# Interface edits in a minibinder for a DUF2794 protein

The target is a DUF2794 domain-containing protein from Rhodospirillales.

Target sequence: MTAVYYLNKGKKTSHQITFNKHELGQLLSVYSQRVAKGEWRDYAIDMLGDCAIFSIFRHAHETPLFAVVKSMGHKNRYEEYTVFNGHKKLKRTRNLSEALDVFNNNILHPVSH

Starting minibinder sequence: GSLNMTLEDLLQKIKETGKDSVDIPVEVRHKGEIFKATLEVTLDSAESLARDGRVIQYTEDIPGDRELSILMWFDDNDNVDLIIKVRPKRYLNQ

Folding the sequences together gives this model.
């Protein structure tokens, strides 16, 4: 028998920093290309109020392989994007396309095990 | 998941309620489980979708220390769409 759950109205993540339609489209396009090559296996999106995070996983339920974080920049004047590989910052820029170019460059150092 | 409506349709539905919001029922099927959820869309959030291209995220706790994440956004044809994930609950630091 299929389990059926009736949920309350979900909490809506409100305010401040979110990914917009165009940004999400760019992120998902890059993600889809890498999934097709077998490099990335899952993703998660989180809107936390003061930042928005696109997390990329090699395997589900692990520490993210990469993260793209949208947040407020210097003195809260500008939105900016930071790309992480684990805890290491790879790039920080005000342009999402420039941030995503990290994944197309030879400067990537994937975690090996 | 598609809601078979445009952003214009969503705004009209809100106007038809006589209130500043509408409740959109959704059904999520995931690995033998069915989650019946209600997404409240306020006029302010629908206008943010339309004017600013913002994405709306809904989260709800579900059994097994998991959460349901539903992102409402729109595609290139202005159709309202949902990205749905069932995932473990997480504590995220800023």
């Amino acid at each position: 028998m299929t389990a059926v759950y009736y949920l309350n109205k979900g909490k809506k993540t409100s305010h401040q920093i979110t990914f917009n339609k165009h940004e999400l489209g760019q992120l998902l396009s890059v993600y889809s290309q890498r999934v097709a090559k077998g490099e990335w296996r899952d993703y998660a999106i989180d809107m936390l109020g003061d930042c928005a995070i696109f997390s990329i996983f090699r395997h589900a339920h692990e520490t993210p392989l990469f993260a793209v974080v949208k947040s407020m920049g210097h003195k809260n004047r500008y939105e900016e994007y930071t790309v992480f590989n684990g805890h290491k910052k790879l790039k920080r820029t005000r342009n999402l396309s420039e941030a995503l170019d990290v994944f197309n460059n030879n400067i990537l150092h994937p975690v090996s095990h | 998941g598609s809601l078979n409506m445009t952003l214009e349709d969503l705004l009209q539905k809100i106007k038809e309620t006589g209130k500043d919001s509408v409740d959109i029922p959704v059904e999520v099927r995931h690995k033998g489980e069915i989650f019946k959820a209600t997404l409240e869309v306020t006029l302010d959030s629908a206008e943010s979708l339309a004017r600013d291209g913002r994405v709306i995220q809904y989260t709800e706790d579900i059994p097994g220390d998991r959460e349901l994440s539903i992102l409402m956004w729109f595609d290139d044809n202005d159709n309202v769409d949902l990205i749905i994930k069932v995932r473990p609950k997480r504590y995220l630091n800023q």

All structures and binding outcomes here are computed predictions, not measurements.

## Step 1: S45E

In terms of predicted binding, S45E is an improvement over the starting design. Ser45, in the binder's second helix, only grazes the target's Lys12. The longer glutamate lies against that lysine and forms a salt bridge with it, so charge pairing is a likely source of the gain. The binder's Glu40 also engages Lys12, while its Val55 loses contact with target Met47. This variant becomes the current lead.

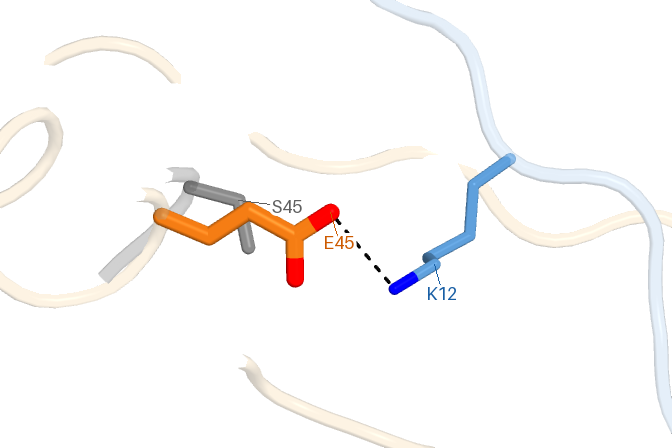
S45E beside target Lys12, with the old side chain in gray, the new one in orange and the target in blue. Throughout, dashed lines are the polar contacts of just the one model drawn; a bond that most other predictions lack is treated as absent in the text.

## Step 2: R87I

With R87I, the binder is predicted to bind the target far less tightly. Arg87, on the binder's fifth strand, forms a salt bridge with target Asp46 and a hydrogen bond to the backbone of target Ile45. An isoleucine side chain can do neither, which may explain the loss, although the variant cannot be placed reliably on the target. The lead keeps Arg87.

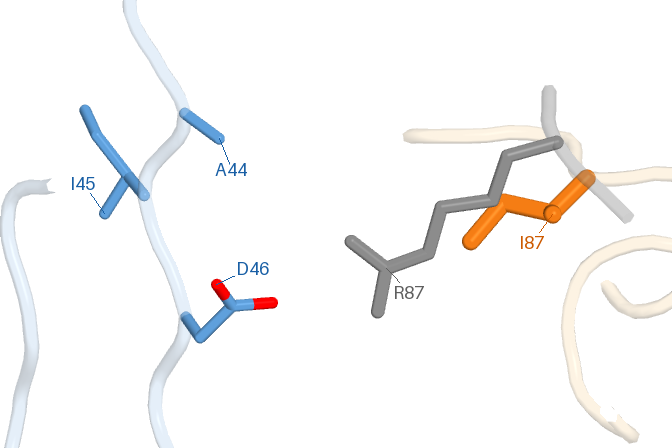
R87I with target Ala44, Ile45 and Asp46.

## Step 3: F35I, K36S and K85N

The F35I/K36S/K85N variant's predicted affinity for the target decreases sharply. On the binder's second strand, Phe35 rests against target Tyr5 and Leu7, whereas the smaller isoleucine only skims Tyr5. Next door, Ser36 preserves the backbone pairing with the target but loses the lysine's contact with target Val4.

On the fifth strand, Lys85 pairs with target Asp42 and lies along Tyr43; asparagine instead meets target Ala44 and the Ile45 backbone. The binder's Lys31 takes over the bridge to Asp42, but its Gly32 and Gln57 lose hydrogen bonds to the target backbone. The loss cannot be assigned to any single edit, and none is kept.

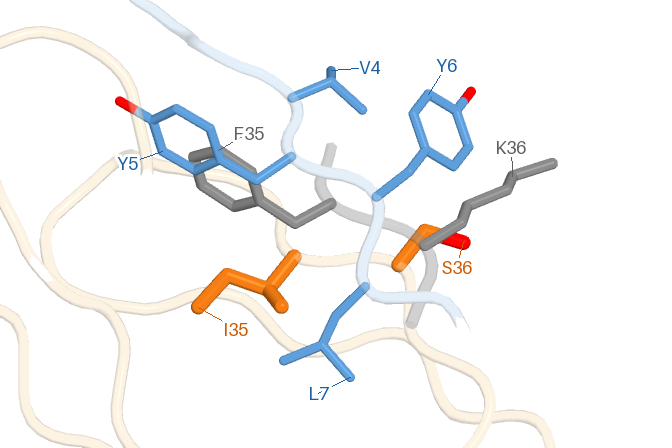
K36S and F35I with target Val4, Tyr5, Tyr6 and Leu7.

## Step 4: E33W

In terms of predicted binding, E33W is a step backward from the current lead. Glu33, on the binder's second strand, both touches and hydrogen-bonds to target Tyr5. Tryptophan covers Tyr5 and reaches target Ala3, but gives up the hydrogen bond. The extra nonpolar contact apparently does not compensate, and Glu33 stays.

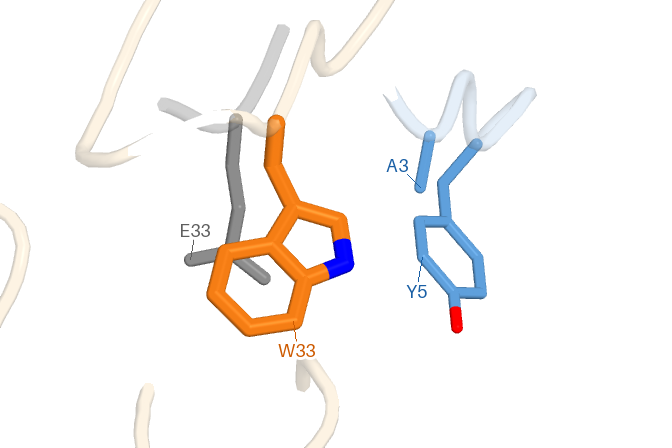
E33W with target Ala3 and Tyr5.

## Step 5: F35S, L71A and K85R

With F35S, L71A and K85R together, the binder is expected to bind much less tightly. No trustworthy model of the complex emerges, so only the old contacts offer clues. F35S removes the ring that meets target Tyr5 and Leu7, and L71A shortens a fourth-strand side chain that touches target Ile45. K85R keeps the positive charge near target Asp42 but changes its shape. Lost hydrophobic packing is a plausible cause, though the effects cannot be separated. The lead is unchanged.

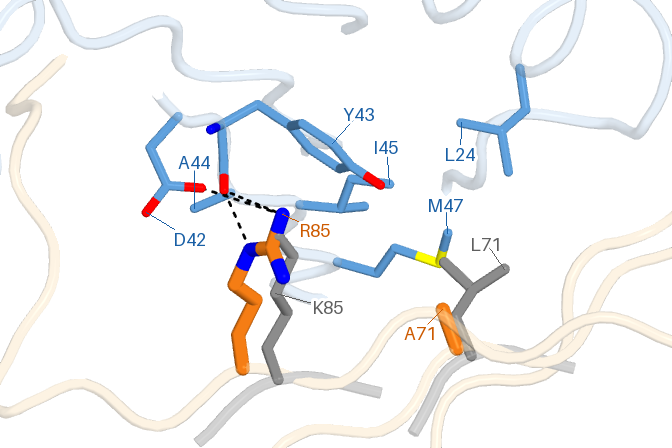
K85R and L71A with target Leu24, Asp42, Tyr43, Ala44, Ile45 and Met47.

## Step 6: I56V

The I56V variant's predicted affinity for the target is maintained. Ile56, on the binder's third strand, leans against target Lys12, and valine does the same with one carbon fewer. That carbon seems dispensable, but with no clear gain the lead retains isoleucine.

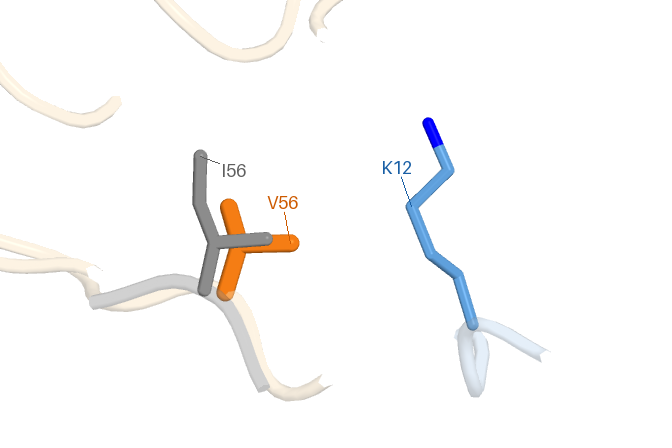
I56V with target Lys12.

## Step 7: R87V

In terms of predicted binding, R87V is a large step backward from the current lead. Like isoleucine, valine is nonpolar and branched close to the backbone, and cannot reproduce the arginine's bonds to target Ile45 and Asp46. The binding geometry is again too uncertain to describe new contacts, and the edit is dropped.

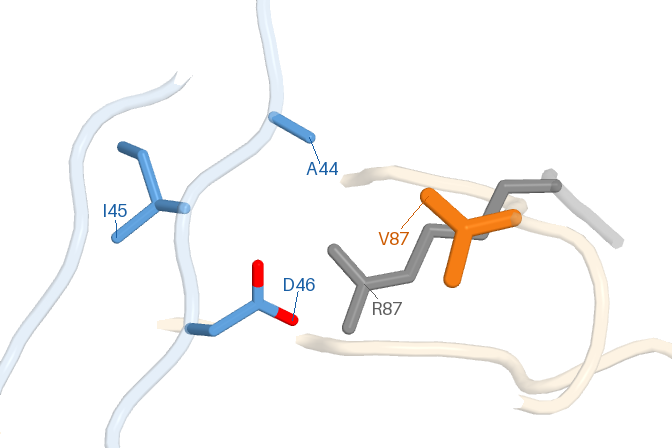
R87V with target Ala44, Ile45 and Asp46.

## Step 8: R87M

With R87M, the binder is predicted to bind the target less tightly. Methionine also forfeits the bonds to target Ile45 and Asp46, but it reaches target Phe57, and the binder's Val55 regains target Met47. A long, flexible side chain may therefore soften the loss relative to isoleucine or valine. All three replacements suggest that the arginine's charged, hydrogen-bonding tip matters, and Arg87 remains.

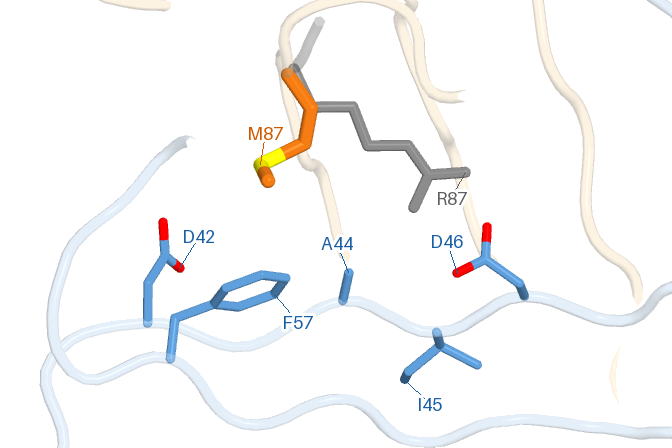
R87M with target Asp42, Ala44, Ile45, Asp46 and Phe57.

## Step 9: I34L

The I34L variant's computed affinity is essentially unchanged. This second-strand position pairs with target Ala3 and Tyr5 through its backbone, and leucine preserves those bonds along with the packing against target Val4. Its contact with target Thr2 disappears, as does that between binder Pro88 and target His61, at no evident cost. The lead keeps Ile34.

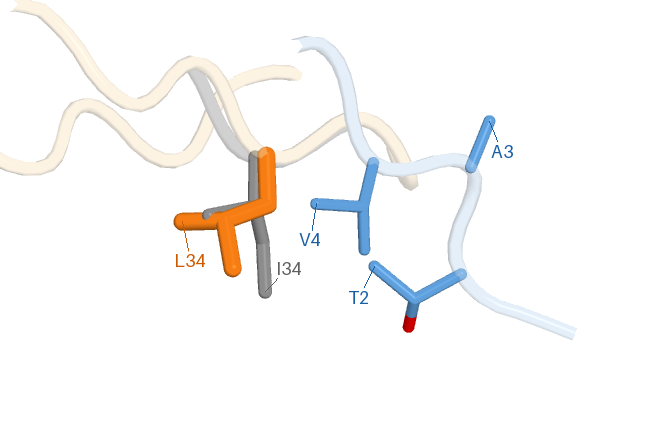
I34L with target Thr2, Ala3 and Val4.

## Step 10: R54H

In terms of predicted binding, R54H is neither a gain nor a loss relative to the current lead. Arg54, in a binder loop, donates a hydrogen bond to the backbone of target Gln16. Histidine merely brushes target Thr18, Phe19 and Asn20, which suggests that the lost bond contributes little. The edit is not carried forward.

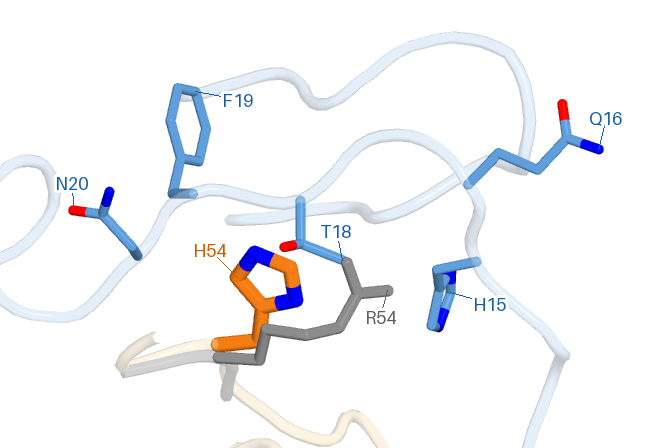
R54H with target His15, Gln16, Thr18, Phe19 and Asn20.

## Step 11: P88S

With P88S, the binder is expected to bind far less tightly. Pro88, on the binder's fifth strand, sits against target His61, while serine finds no lasting partner. Binder Gly32, Arg54 and Gln57 also lose hydrogen bonds to the target backbone. Because the His61 contact vanishes harmlessly in step 9, proline's more important role may be to restrict the binder's backbone shape. Pro88 stays.

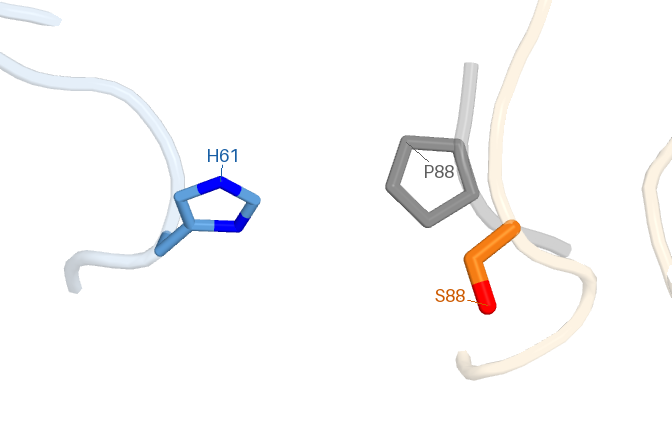
P88S with target His61.

## Step 12: I62N

The I62N variant's predicted affinity for the target decreases. Ile62, on the binder's third strand, makes a hydrophobic contact with target Leu7, which the polar asparagine does not sustain. Binder Leu68 now touches Leu7, but binder Gly32, Gln57 and Glu60 lose hydrogen bonds to the target backbone. The position appears to favor a nonpolar side chain, and Ile62 is retained.

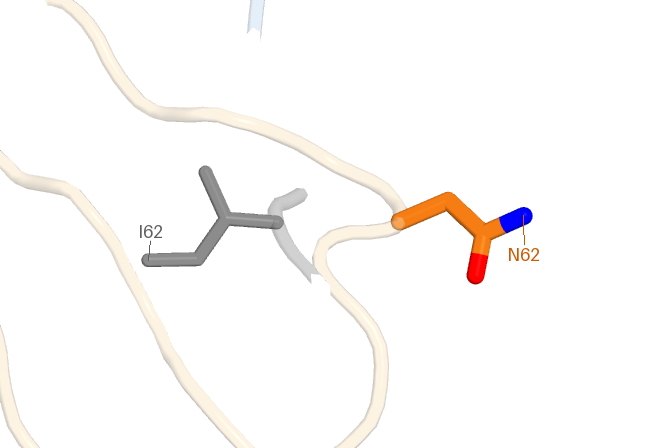
I62N, with the old binder laid onto the new pose and no target residue close enough to be drawn.

## Step 13: P88Q

In terms of predicted binding, P88Q is a major setback from the current lead. Glutamine does not hold on to target His61, and the same hydrogen bonds disappear as with serine, although binder Arg87 gains contact with target Ala44. Similar losses from a short and a long side chain support the idea that proline's rigidity matters. The edit is discarded.

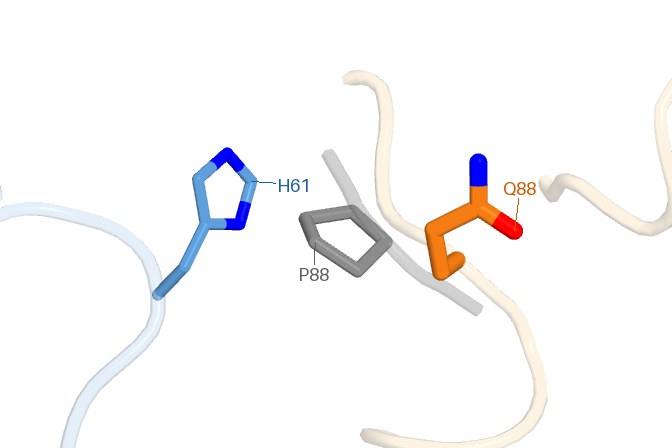
P88Q with target His61.

## Step 14: L92F

With L92F, the binder is predicted to bind the target more tightly. In the current lead, Leu92, in the binder's C-terminal loop, has no persistent contact with the target. Phenylalanine spans target Asp46, Leu48 and Ile53, and binder Arg90 settles against target Ala44 and Asp46. The broader ring probably anchors the loop on this partly hydrophobic patch. L92F joins S45E in the lead.

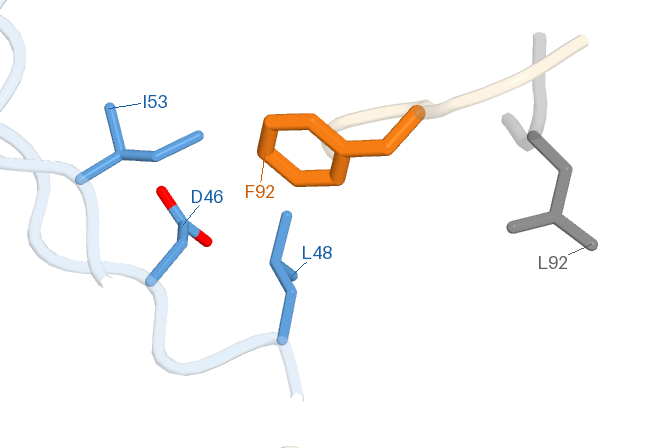
L92F with target Asp46, Leu48 and Ile53.

## Step 15: D23Y

The D23Y variant's predicted affinity for the target increases. Asp23, on the binder's first strand, forms a salt bridge with target Lys9, whereas tyrosine makes no consistent contact, so the local contacts do not explain the gain. The effect may be indirect: binder Val55 and Phe74 gain interactions with target Lys21, and binder Leu71 reaches target Leu24. D23Y is carried forward.

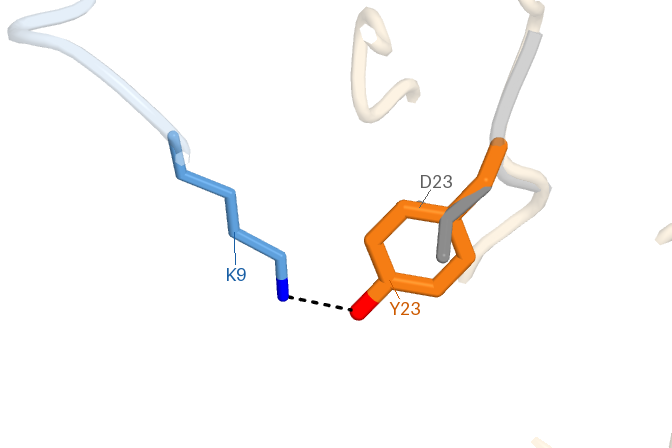
D23Y with target Lys9.

## Step 16: L49M, E60F and I83L

In terms of predicted binding, the combination of L49M, E60F and I83L is an improvement over the current lead. Position 49, in the binder's second helix, has no stable target contact before or after. On the third strand, Phe60 lies over target Leu7, Lys9 and Gly10 as glutamate does, trading a hydrogen bond to the Gly10 backbone for a larger nonpolar surface. On the fifth strand, Leu83 fits against target Leu28 and Tyr43, which isoleucine scarcely reaches.

Elsewhere, binder Arg54 and Ile56 gain contacts with target Thr18 and Ser14, respectively. Binder Glu33 loses its hydrogen bond to target Tyr5, and binder Phe92 leaves target Ile53. Better hydrophobic fit could account for the gain, but no edit can be credited alone. All three enter the lead.

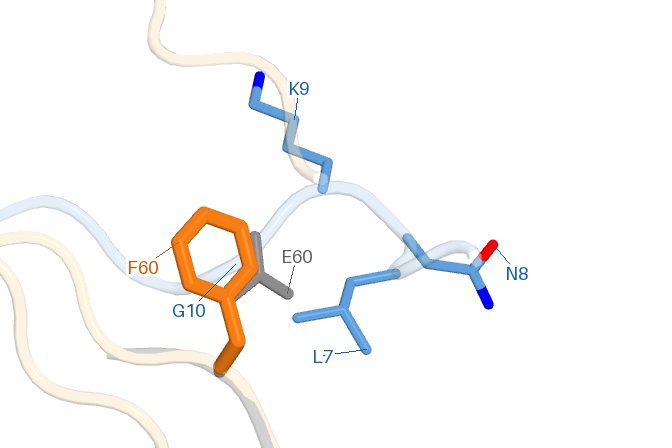
E60F with target Leu7, Asn8, Lys9 and Gly10.

## Step 17: K36S

With K36S alone, the binder is expected to bind about as tightly. Serine loses contact with target Val4 but still touches target Tyr6 and keeps the backbone bonds to Tyr5 and Leu7. Strand pairing thus seems to be this position's main contribution. Although the lead has changed since step 3, this hints that the loss there depends on F35I, K85N or both. The lead keeps Lys36.

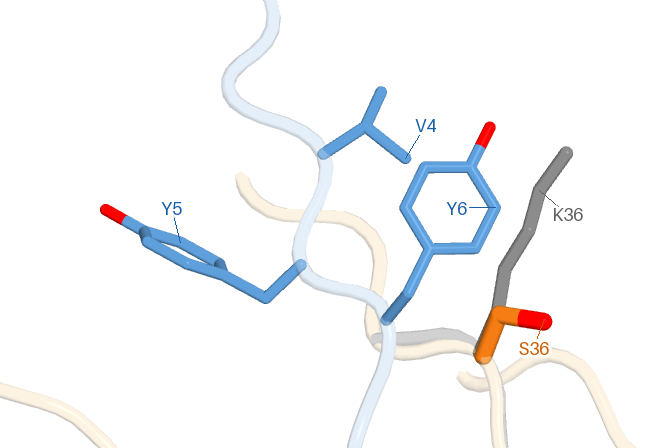
K36S with target Val4, Tyr5 and Tyr6.

## Step 18: E45D

The E45D variant's modelled affinity for the target is maintained. In the current lead, Glu45 reaches from the second helix to lie against target Lys12 and Ser14, with a salt bridge to the former and a hydrogen bond to the latter. The shorter aspartate keeps only the salt bridge. Binder Ile56 also leaves Ser14, while binder Gln57 gains a hydrogen bond with target Thr13. Together with step 1, this suggests that negative charge matters more than length here. Glu45 stays.

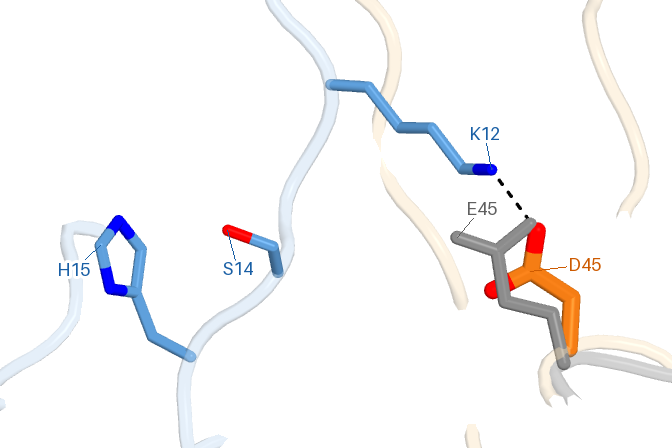
E45D with target Lys12, Ser14 and His15.

## The final design: D23Y, S45E, L49M, E60F, I83L and L92F

The lead from step 16 is the best of the series. It is predicted to bind far better than the starting design, and its interface is modelled with confidence.

Final sequence: GSLNMTLEDLLQKIKETGKDSVYIPVEVRHKGEIFKATLEVTLDEAESMARDGRVIQYTFDIPGDRELSILMWFDDNDNVDLLIKVRPKRYFNQ

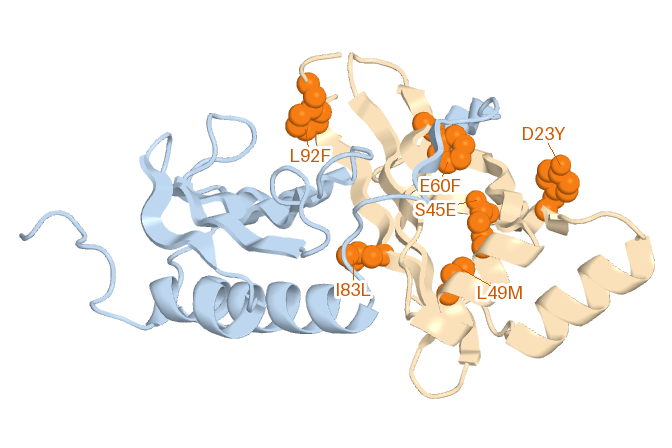
The whole final complex, with the target in pale blue, the binder in pale orange and the side chains that differ from the start as orange spheres.

## What this target wants from a binder

The predictions favor a binder whose backbone, around positions 32 to 36, pairs with the target strand from Ala3 to Leu7. Large nonpolar side chains line this region: Phe35, Phe60 and Ile62 all meet target Leu7, though only Ile62 is tested alone. Binder Val55, Leu71, Trp73 and Leu83 cover another patch around target Leu24 and Leu28, and an aromatic ring at position 92 is favored near target Leu48.

The preferred charges complement the target, with an acidic residue at binder position 45 facing Lys12 and arginine at 87 facing Asp46. Not every salt bridge is worth keeping, since tyrosine is preferred to aspartate at binder position 23. Positions 34, 36, 54 and 56 tolerate the replacements tried.

The predictions disfavor nonpolar replacements for binder Arg87, loss of Pro88, asparagine at 62 and tryptophan at 33. They also argue for caution with Phe35 and Lys85, since both combinations that alter them sharply reduce predicted binding.